# Editing a nanobody against a Staphylococcus aureus TPR-repeat protein

The surface this nanobody covered was mostly helical, with acidic and amide side chains set among hydrophobic and aromatic ones. It belonged to a TPR-repeat-containing protein from Staphylococcus aureus, a putative component of menaquinone-cytochrome C reductase.

Target sequence: MEDIYKLIDDINLQKLENLDSRVNEAITTDNDDALFILGETLYNFGLMPQGLEVFRVLYHKYPDESELLIYLLKV

Starting nanobody: QVQLVESGGGLVQAGGSLRLSCAASGSIFSNYIVGWYRQAPGKQRELVAAINGRGITIYADSVKGRFTLSRDNAKNTVYLQMNSLKPEDTAVYYCNVFLGGKYWGQGTQVTVSS

Folding the sequences together gives this model.
Amino acid sequence: MEDIYKLIDDINLQKLENLDSRVNEAITTDNDDALFILGETLYNFGLMPQGLEVFRVLYHKYPDESELLIYLLKV
Amino acid sequence: QVQLVESGGGLVQAGGSLRLSCAASGSIFSNYIVGWYRQAPGKQRELVAAINGRGITIYADSVKGRFTLSRDNAKNTVYLQMNSLKPEDTAVYYCNVFLGGKYWGQGTQVTVSS
Repeated sequence: MEDIYKLIDDINLQKLENLDSRVNEAITTDNDDALFILGETLYNFGLMPQGLEVFRVLYHKYPDESELLIYLLKV
Repeated sequence: QVQLVESGGGLVQAGGSLRLSCAASGSIFSNYIVGWYRQAPGKQRELVAAINGRGITIYADSVKGRFTLSRDNAKNTVYLQMNSLKPEDTAVYYCNVFLGGKYWGQGTQVTVSS
């Protein structure tokens, strides 16, 4: 199980080794607040393919959350 | 340019409470994510809690249910309310704005005695 808190911390510190695989594992989490923070962190650091994947997962879970469209339309 | 000042640390008995503050100066947009980290002697610095500009919070499992993070964007300040403190919470606590690890405060010591 990927530790999503460690992943968020590593991205903030610009430790980006194995980013794709770590994000792909992290999106299986049940912790949607952590997933939202992960997506924002990725987005704010310009890691857009990974950030968009996170927000697609969130939008699938919460299609009524219009704020998620802001991130999905920036492609 | 951002300066961060932590305050509110101290010595407290197990089961007690403390409230930490992180005040930011300079040109910070209220939409930034702010995190609280801690580092105990001989341990790596760890993320304890983080809050985004909308007030969404995350917590490390070790503090969940005991710590509450809140934000006052008008004051550029983030507060960490720490309840039910344990000796294992003893550490220097740092705040950081998520801008590539650049902007850290000086740290505030929290010591929890048994």

Binding was never measured, and every structure and outcome here came from a prediction. Residues are numbered sequentially along each chain, not by an antibody scheme.

At the start, the binder's CDR2 loop lay across the target's Phe36 and Ile37, and its Arg54 formed a salt bridge with target Glu67. The framework met target Asp9, CDR1 touched Glu40, and CDR3 gathered around Asn12. Each trial made one edit to the reference, meaning the best design so far.

## Trial 1: valine in place of Ile33

The binder's Ile33, in CDR1, rested against target Glu40. In the model, valine in its place rendered the binder no more or less sticky, and the reference stood. Valine touched target Ile37 instead, so one small contact may have made up for another.

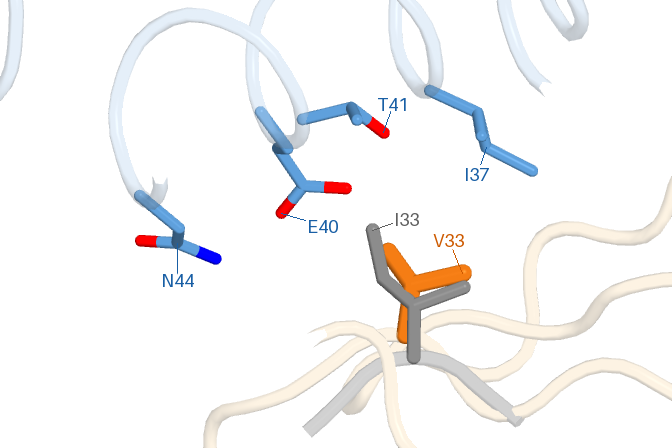
Valine (orange) in place of Ile33 (gray), with target Ile37, Glu40, Thr41 and Asn44 in blue. These views use one predicted model apiece and draw its polar contacts as dashes; the discussion ignores those that don't recur across predictions.

## Trial 2: arginine in place of Gly101

Gly101, in the binder's CDR3, shared a backbone-to-backbone hydrogen bond with target Asn12. Computationally, the binder carrying arginine here bound less favorably than the reference, and the edit was dropped. No reliable pose emerged, though a long side chain might have hindered such a close backbone approach.

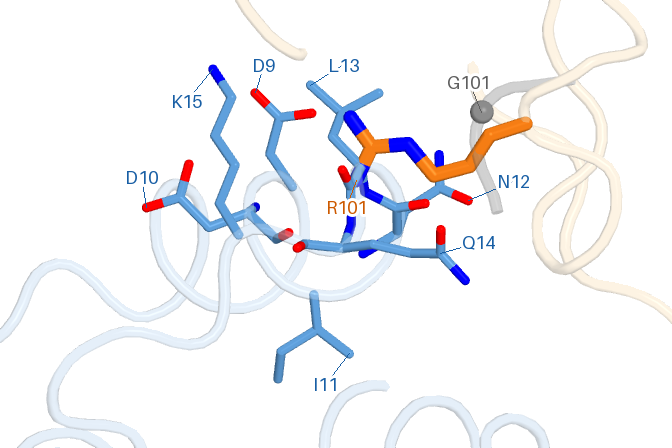
Arginine in place of Gly101, laid onto the earlier pose near target Asn12, Leu13 and Gln14.

## Trial 3: methionine in place of Ile56

The binder's Ile56, in CDR2, lay against target Asp33, Phe36 and Ile37. With methionine there, the interface was predicted to become stronger, and this design became the reference. Methionine touched the same three residues, so the contacts alone did not explain the gain. Its flexible, unbranched chain may have fitted them more comfortably.

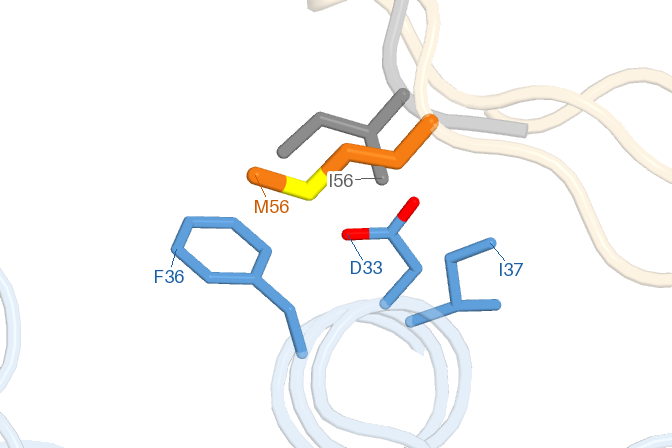
Methionine in place of Ile56, with target Asp33, Phe36 and Ile37.

## Trial 4: alanine in place of Ile58

Ile58, also in CDR2, nestled among target Tyr5, Ile8, Ala34 and Ile37. Trimming it to alanine left the modelled binder far less sticky, so isoleucine stayed. The variant could not be placed with confidence. A lone methyl group probably left this hydrophobic patch underfilled.

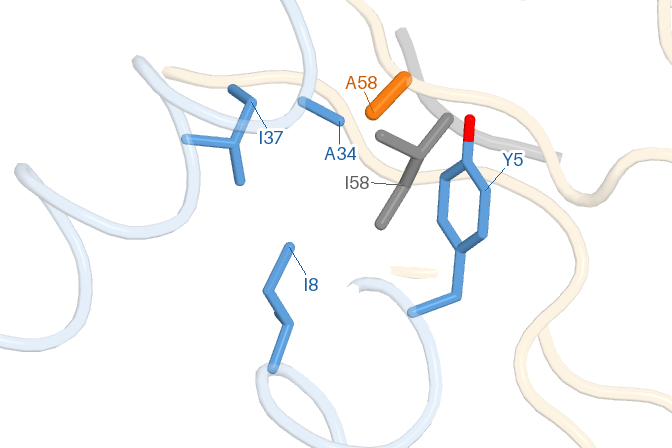
Alanine in place of Ile58, with target Tyr5, Ile8, Ala34 and Ile37.

## Trial 5: glutamine in place of Asn52

The binder's Asn52, in CDR2, touched target Ile37 and Glu40 and hydrogen-bonded to the latter. With glutamine, computed binding compared very unfavorably with the reference, and the edit was set aside.

Glutamine still touched Ile37 but lost Glu40. Binder Met56 also lost target Ile37, while Arg54 gained contact with target Glu67. One extra methylene likely carried the amide out of hydrogen-bonding position.

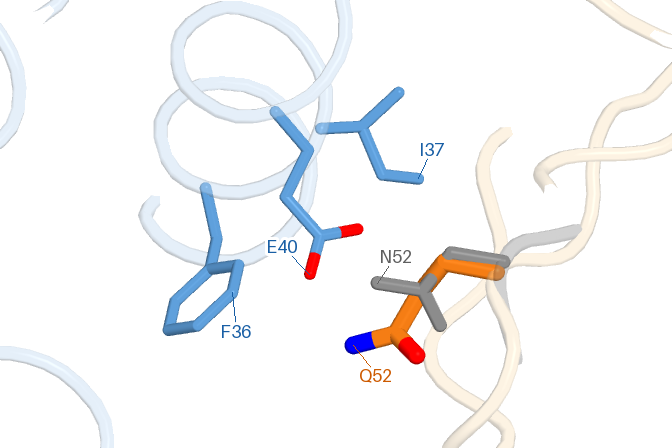
Glutamine in place of Asn52, with target Phe36, Ile37 and Glu40.

## Trial 6: tyrosine in place of Asn52

Tyrosine next replaced the same asparagine beside target Ile37 and Glu40. Under this edit, the predicted interface became much weaker, and the reference held. There was no dependable pose to inspect, but the ring was plausibly too large to reproduce asparagine's short-range hydrogen bond.

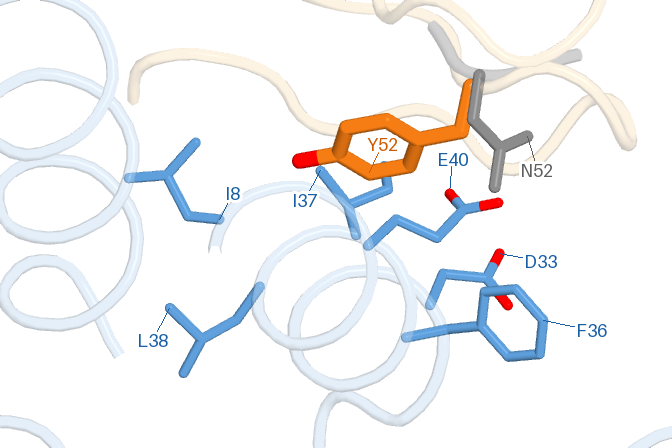
Tyrosine in place of Asn52, laid onto the earlier pose near target Phe36, Ile37 and Glu40.

## Trial 7: isoleucine in place of Phe98

Phe98, in the binder's CDR3, leaned on target Asn12. Isoleucine here made the binder far less sticky in the prediction and was not kept. The variant's placement was uncertain. Both residues are hydrophobic, which suggested that the ring's reach or flat face mattered.

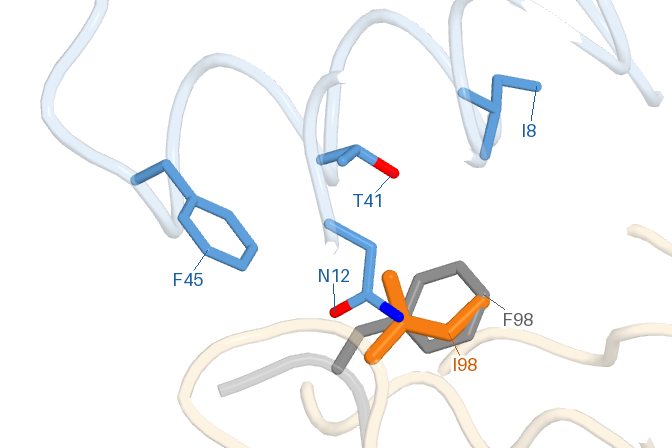
Isoleucine in place of Phe98, laid onto the earlier pose near target Ile8, Asn12, Thr41 and Phe45.

## Trial 8: tryptophan in place of Ile58

This edit returned to binder Ile58 and its target neighbors Tyr5, Ile8, Ala34 and Ile37. Computationally, the binder carrying tryptophan bound far less favorably than the reference and was discarded. It found no convincing pose. Taken with alanine, this pointed to a site selective for size, which tryptophan probably overfilled.

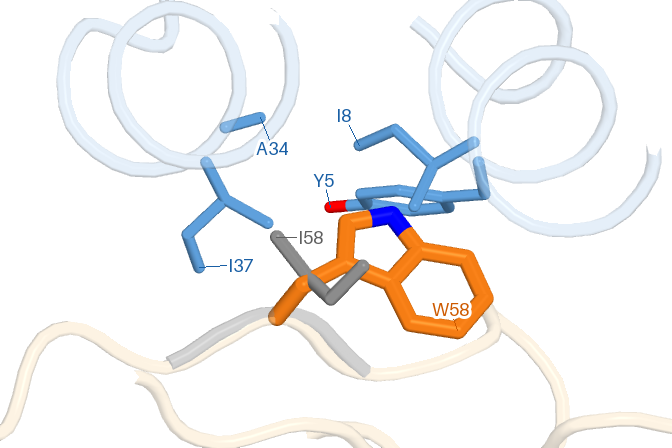
Tryptophan in place of Ile58, laid onto the earlier pose among target Tyr5, Ile8, Ala34 and Ile37.

## Trial 9: arginine in place of Tyr59

The binder's Tyr59, in CDR2, only grazed target Tyr5. With arginine there, the interface was predicted to be neither stronger nor weaker, and tyrosine remained. Arginine grazed the same residue, while binder Ile33 lost a contact with target Thr41. Neither side chain at position 59 seemed to contribute much.

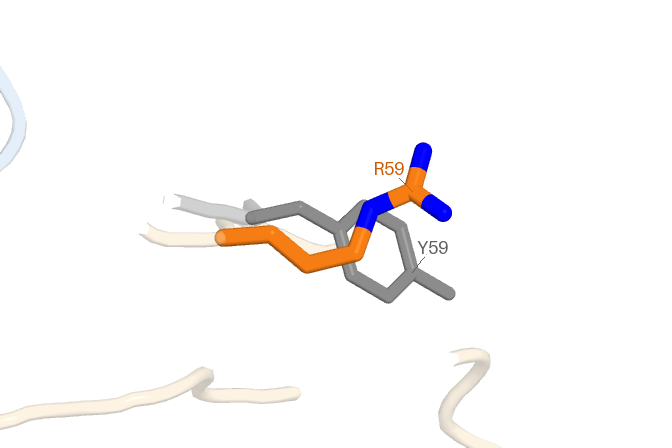
Arginine in place of Tyr59, with no target residue close enough to be drawn.

## Trial 10: tyrosine in place of Gly101

In the current reference, binder Gly101 just brushed target Asn12. Tyrosine in its place rendered the modelled binder much less sticky, so glycine stayed.

The ring made no lasting target contact. Binder Asn96 lost its hydrogen bond to target Asn12 and Met56 lost target Ile37, although Arg54 gained contact with target Glu67. As with arginine, added bulk may have disturbed how CDR3 sat.

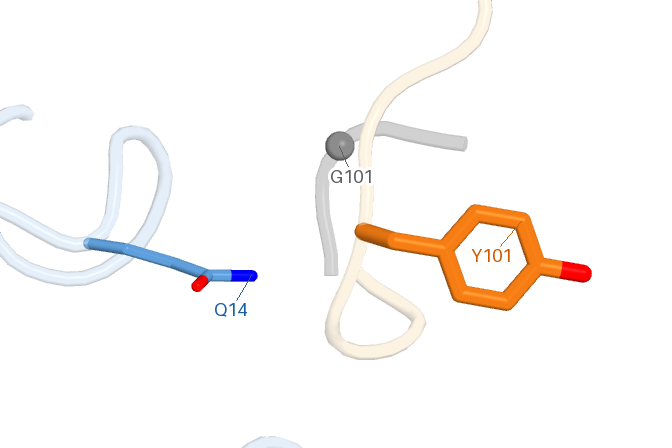
Tyrosine in place of Gly101 near target Gln14, with the old binder laid onto the new pose.

## Trial 11: glycine in place of Asn31

Asn31, in the binder's CDR1, had no consistent contact with the target. The binder carrying glycine was computed to bind comparably to the reference, which was retained. Glycine found no steady partner either, as would be expected outside the interface.

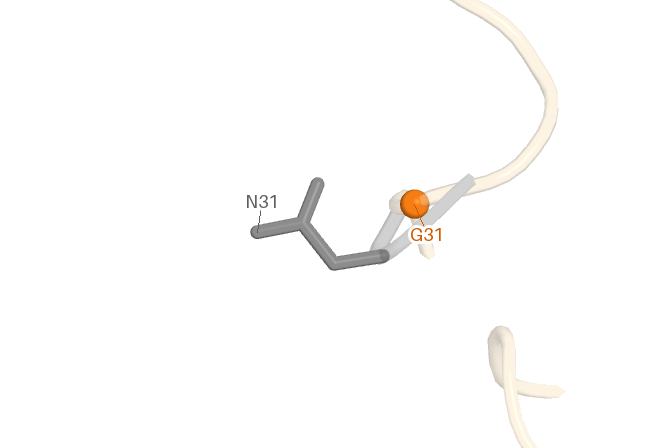
Glycine in place of Asn31, with no target residue near enough to be drawn.

## Trial 12: leucine in place of Asn52

Leucine put a similarly sized, nonpolar side chain where binder Asn52 met target Ile37 and Glu40. Under this edit, the modelled interface became far weaker, and asparagine stayed. The pose was unresolved. Leucine's side chain cannot hydrogen-bond, so, together with glutamine and tyrosine, it suggested a need for both polarity and short reach.

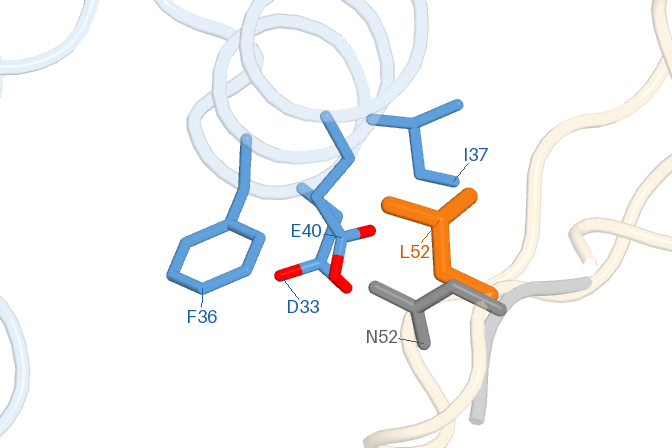
Leucine in place of Asn52, laid onto the earlier pose near target Asp33, Phe36, Ile37 and Glu40.

## Trial 13: threonine in place of Met56

The binder's Met56 spanned target Asp33, Phe36 and Ile37. Threonine there made the binder less sticky in the model, and methionine was kept.

Threonine reached only Asp33, probably being too short and polar to cover the hydrophobic pair. Elsewhere, binder Ile58 traded target Ile8 for Asp33, Ile33 lost target Thr41, and Tyr59 gained a backbone hydrogen bond with target Tyr5.

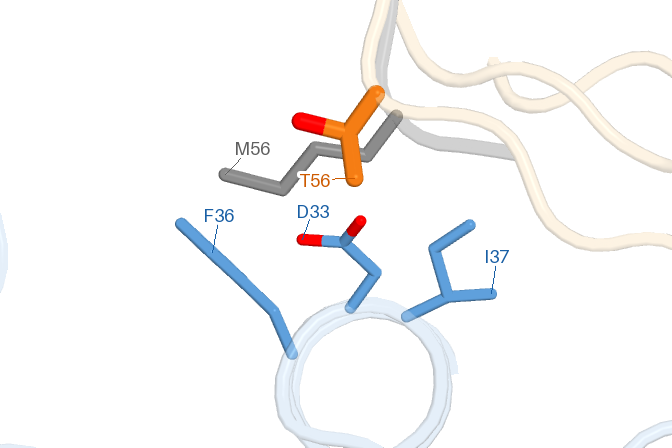
Threonine in place of Met56, with target Asp33, Phe36 and Ile37.

## Trial 14: glutamine in place of Lys102

Lys102, in the binder's CDR3, had no stable partner on the target. Computationally, the binder carrying glutamine bound more favorably than the reference and replaced it. Glutamine also lacked a steady contact, and binder Met56 lost its touch on target Ile37, so the contacts did not explain the improvement.

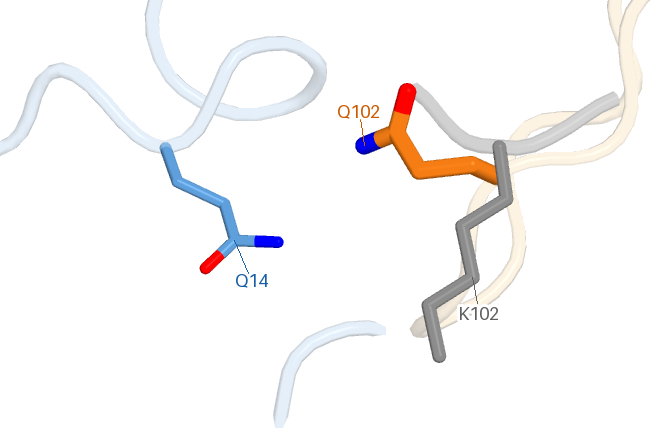
Glutamine in place of Lys102, with target Gln14.

## Trial 15: serine in place of Gly100

The binder's Gly100, in CDR3, scarcely reached target Phe45. With serine there, the interface was predicted to become stronger, and the edit was carried forward.

Serine settled against Phe45, while binder Tyr37 gained contact with target Leu13 and Leu99 with target Asn44. The small side chain may have both added surface and steadied a flexible loop.

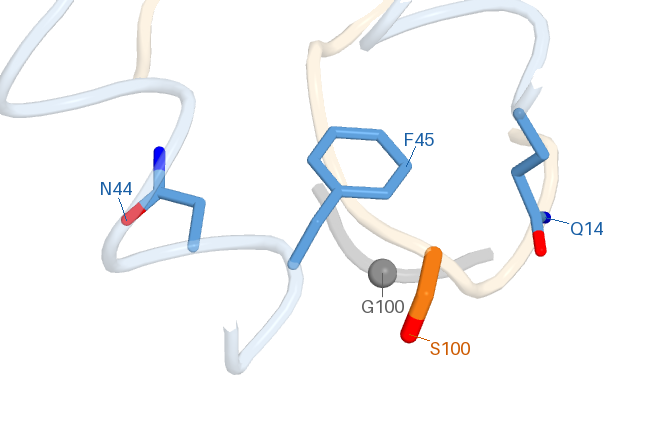
Serine in place of Gly100, with target Gln14, Asn44 and Phe45.

## Trial 16: serine in place of Leu99

Next door in CDR3, binder Leu99 now rested on target Asn44. Serine in its place left the modelled binder about as sticky as before, and the reference stood. Serine only skimmed target Asn12, Asn44 and Phe45, while binder Ile33 gained target Thr41. Leucine's contact was perhaps minor, or its loss was offset.

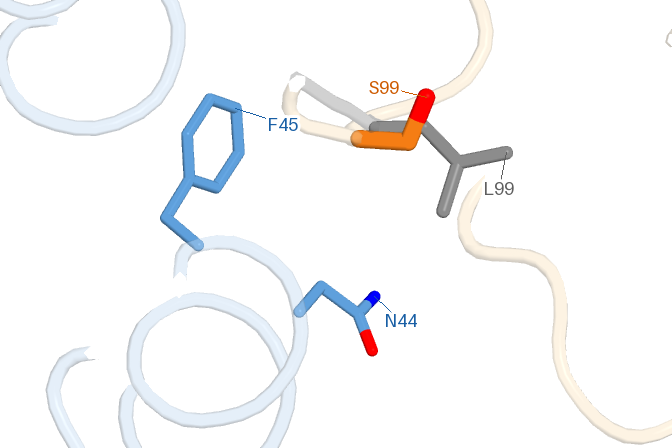
Serine in place of Leu99, with target Asn44 and Phe45.

## The final design

The best design combined methionine in place of Ile56, serine in place of Gly100 and glutamine in place of Lys102. It was predicted to bind far better than the starting nanobody, with a confidently modelled interface.

Final nanobody: QVQLVESGGGLVQAGGSLRLSCAASGSIFSNYIVGWYRQAPGKQRELVAAINGRGMTIYADSVKGRFTLSRDNAKNTVYLQMNSLKPEDTAVYYCNVFLSGQYWGQGTQVTVSS

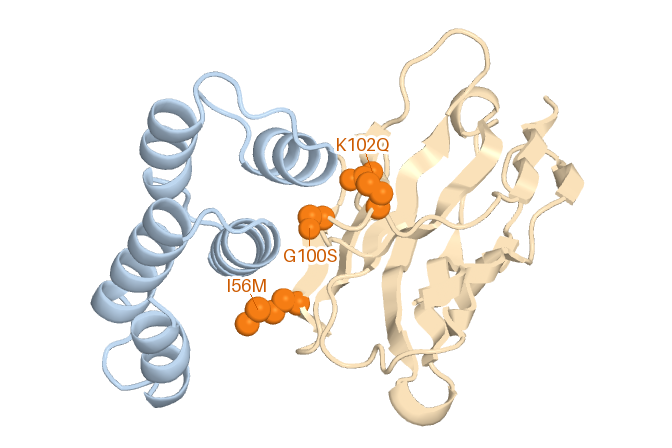
The whole final complex, with the target pale blue, the binder pale orange, and the edited Met56, Ser100 and Gln102 side chains as orange spheres.

## What this target wants from a binder

In CDR2, the predictions favored closely matched side chains: a short amide at binder position 52 for target Glu40, a long, flexible hydrophobic residue at 56 over target Phe36 and Ile37, and a medium-sized one at 58 among target Tyr5, Ile8, Ala34 and Ile37.

In CDR3, they favored phenylalanine at 98 beside target Asn12, serine at 100 against target Phe45, glycine at 101 and, for unclear reasons, glutamine over lysine at 102. The hydrogen bonds from binder Tyr37 and Asn96 to target Asn12, and the salt bridge from Arg54 to target Glu67, appeared in both the starting and final models, but those binder residues were never edited.

Binder positions 31, 33, 59 and 99 each tolerated the one replacement tried. The predictions argued against a longer or nonpolar residue at 52, a short polar one at 56, a much smaller or larger one at 58, losing the ring at 98, and adding bulk at 101.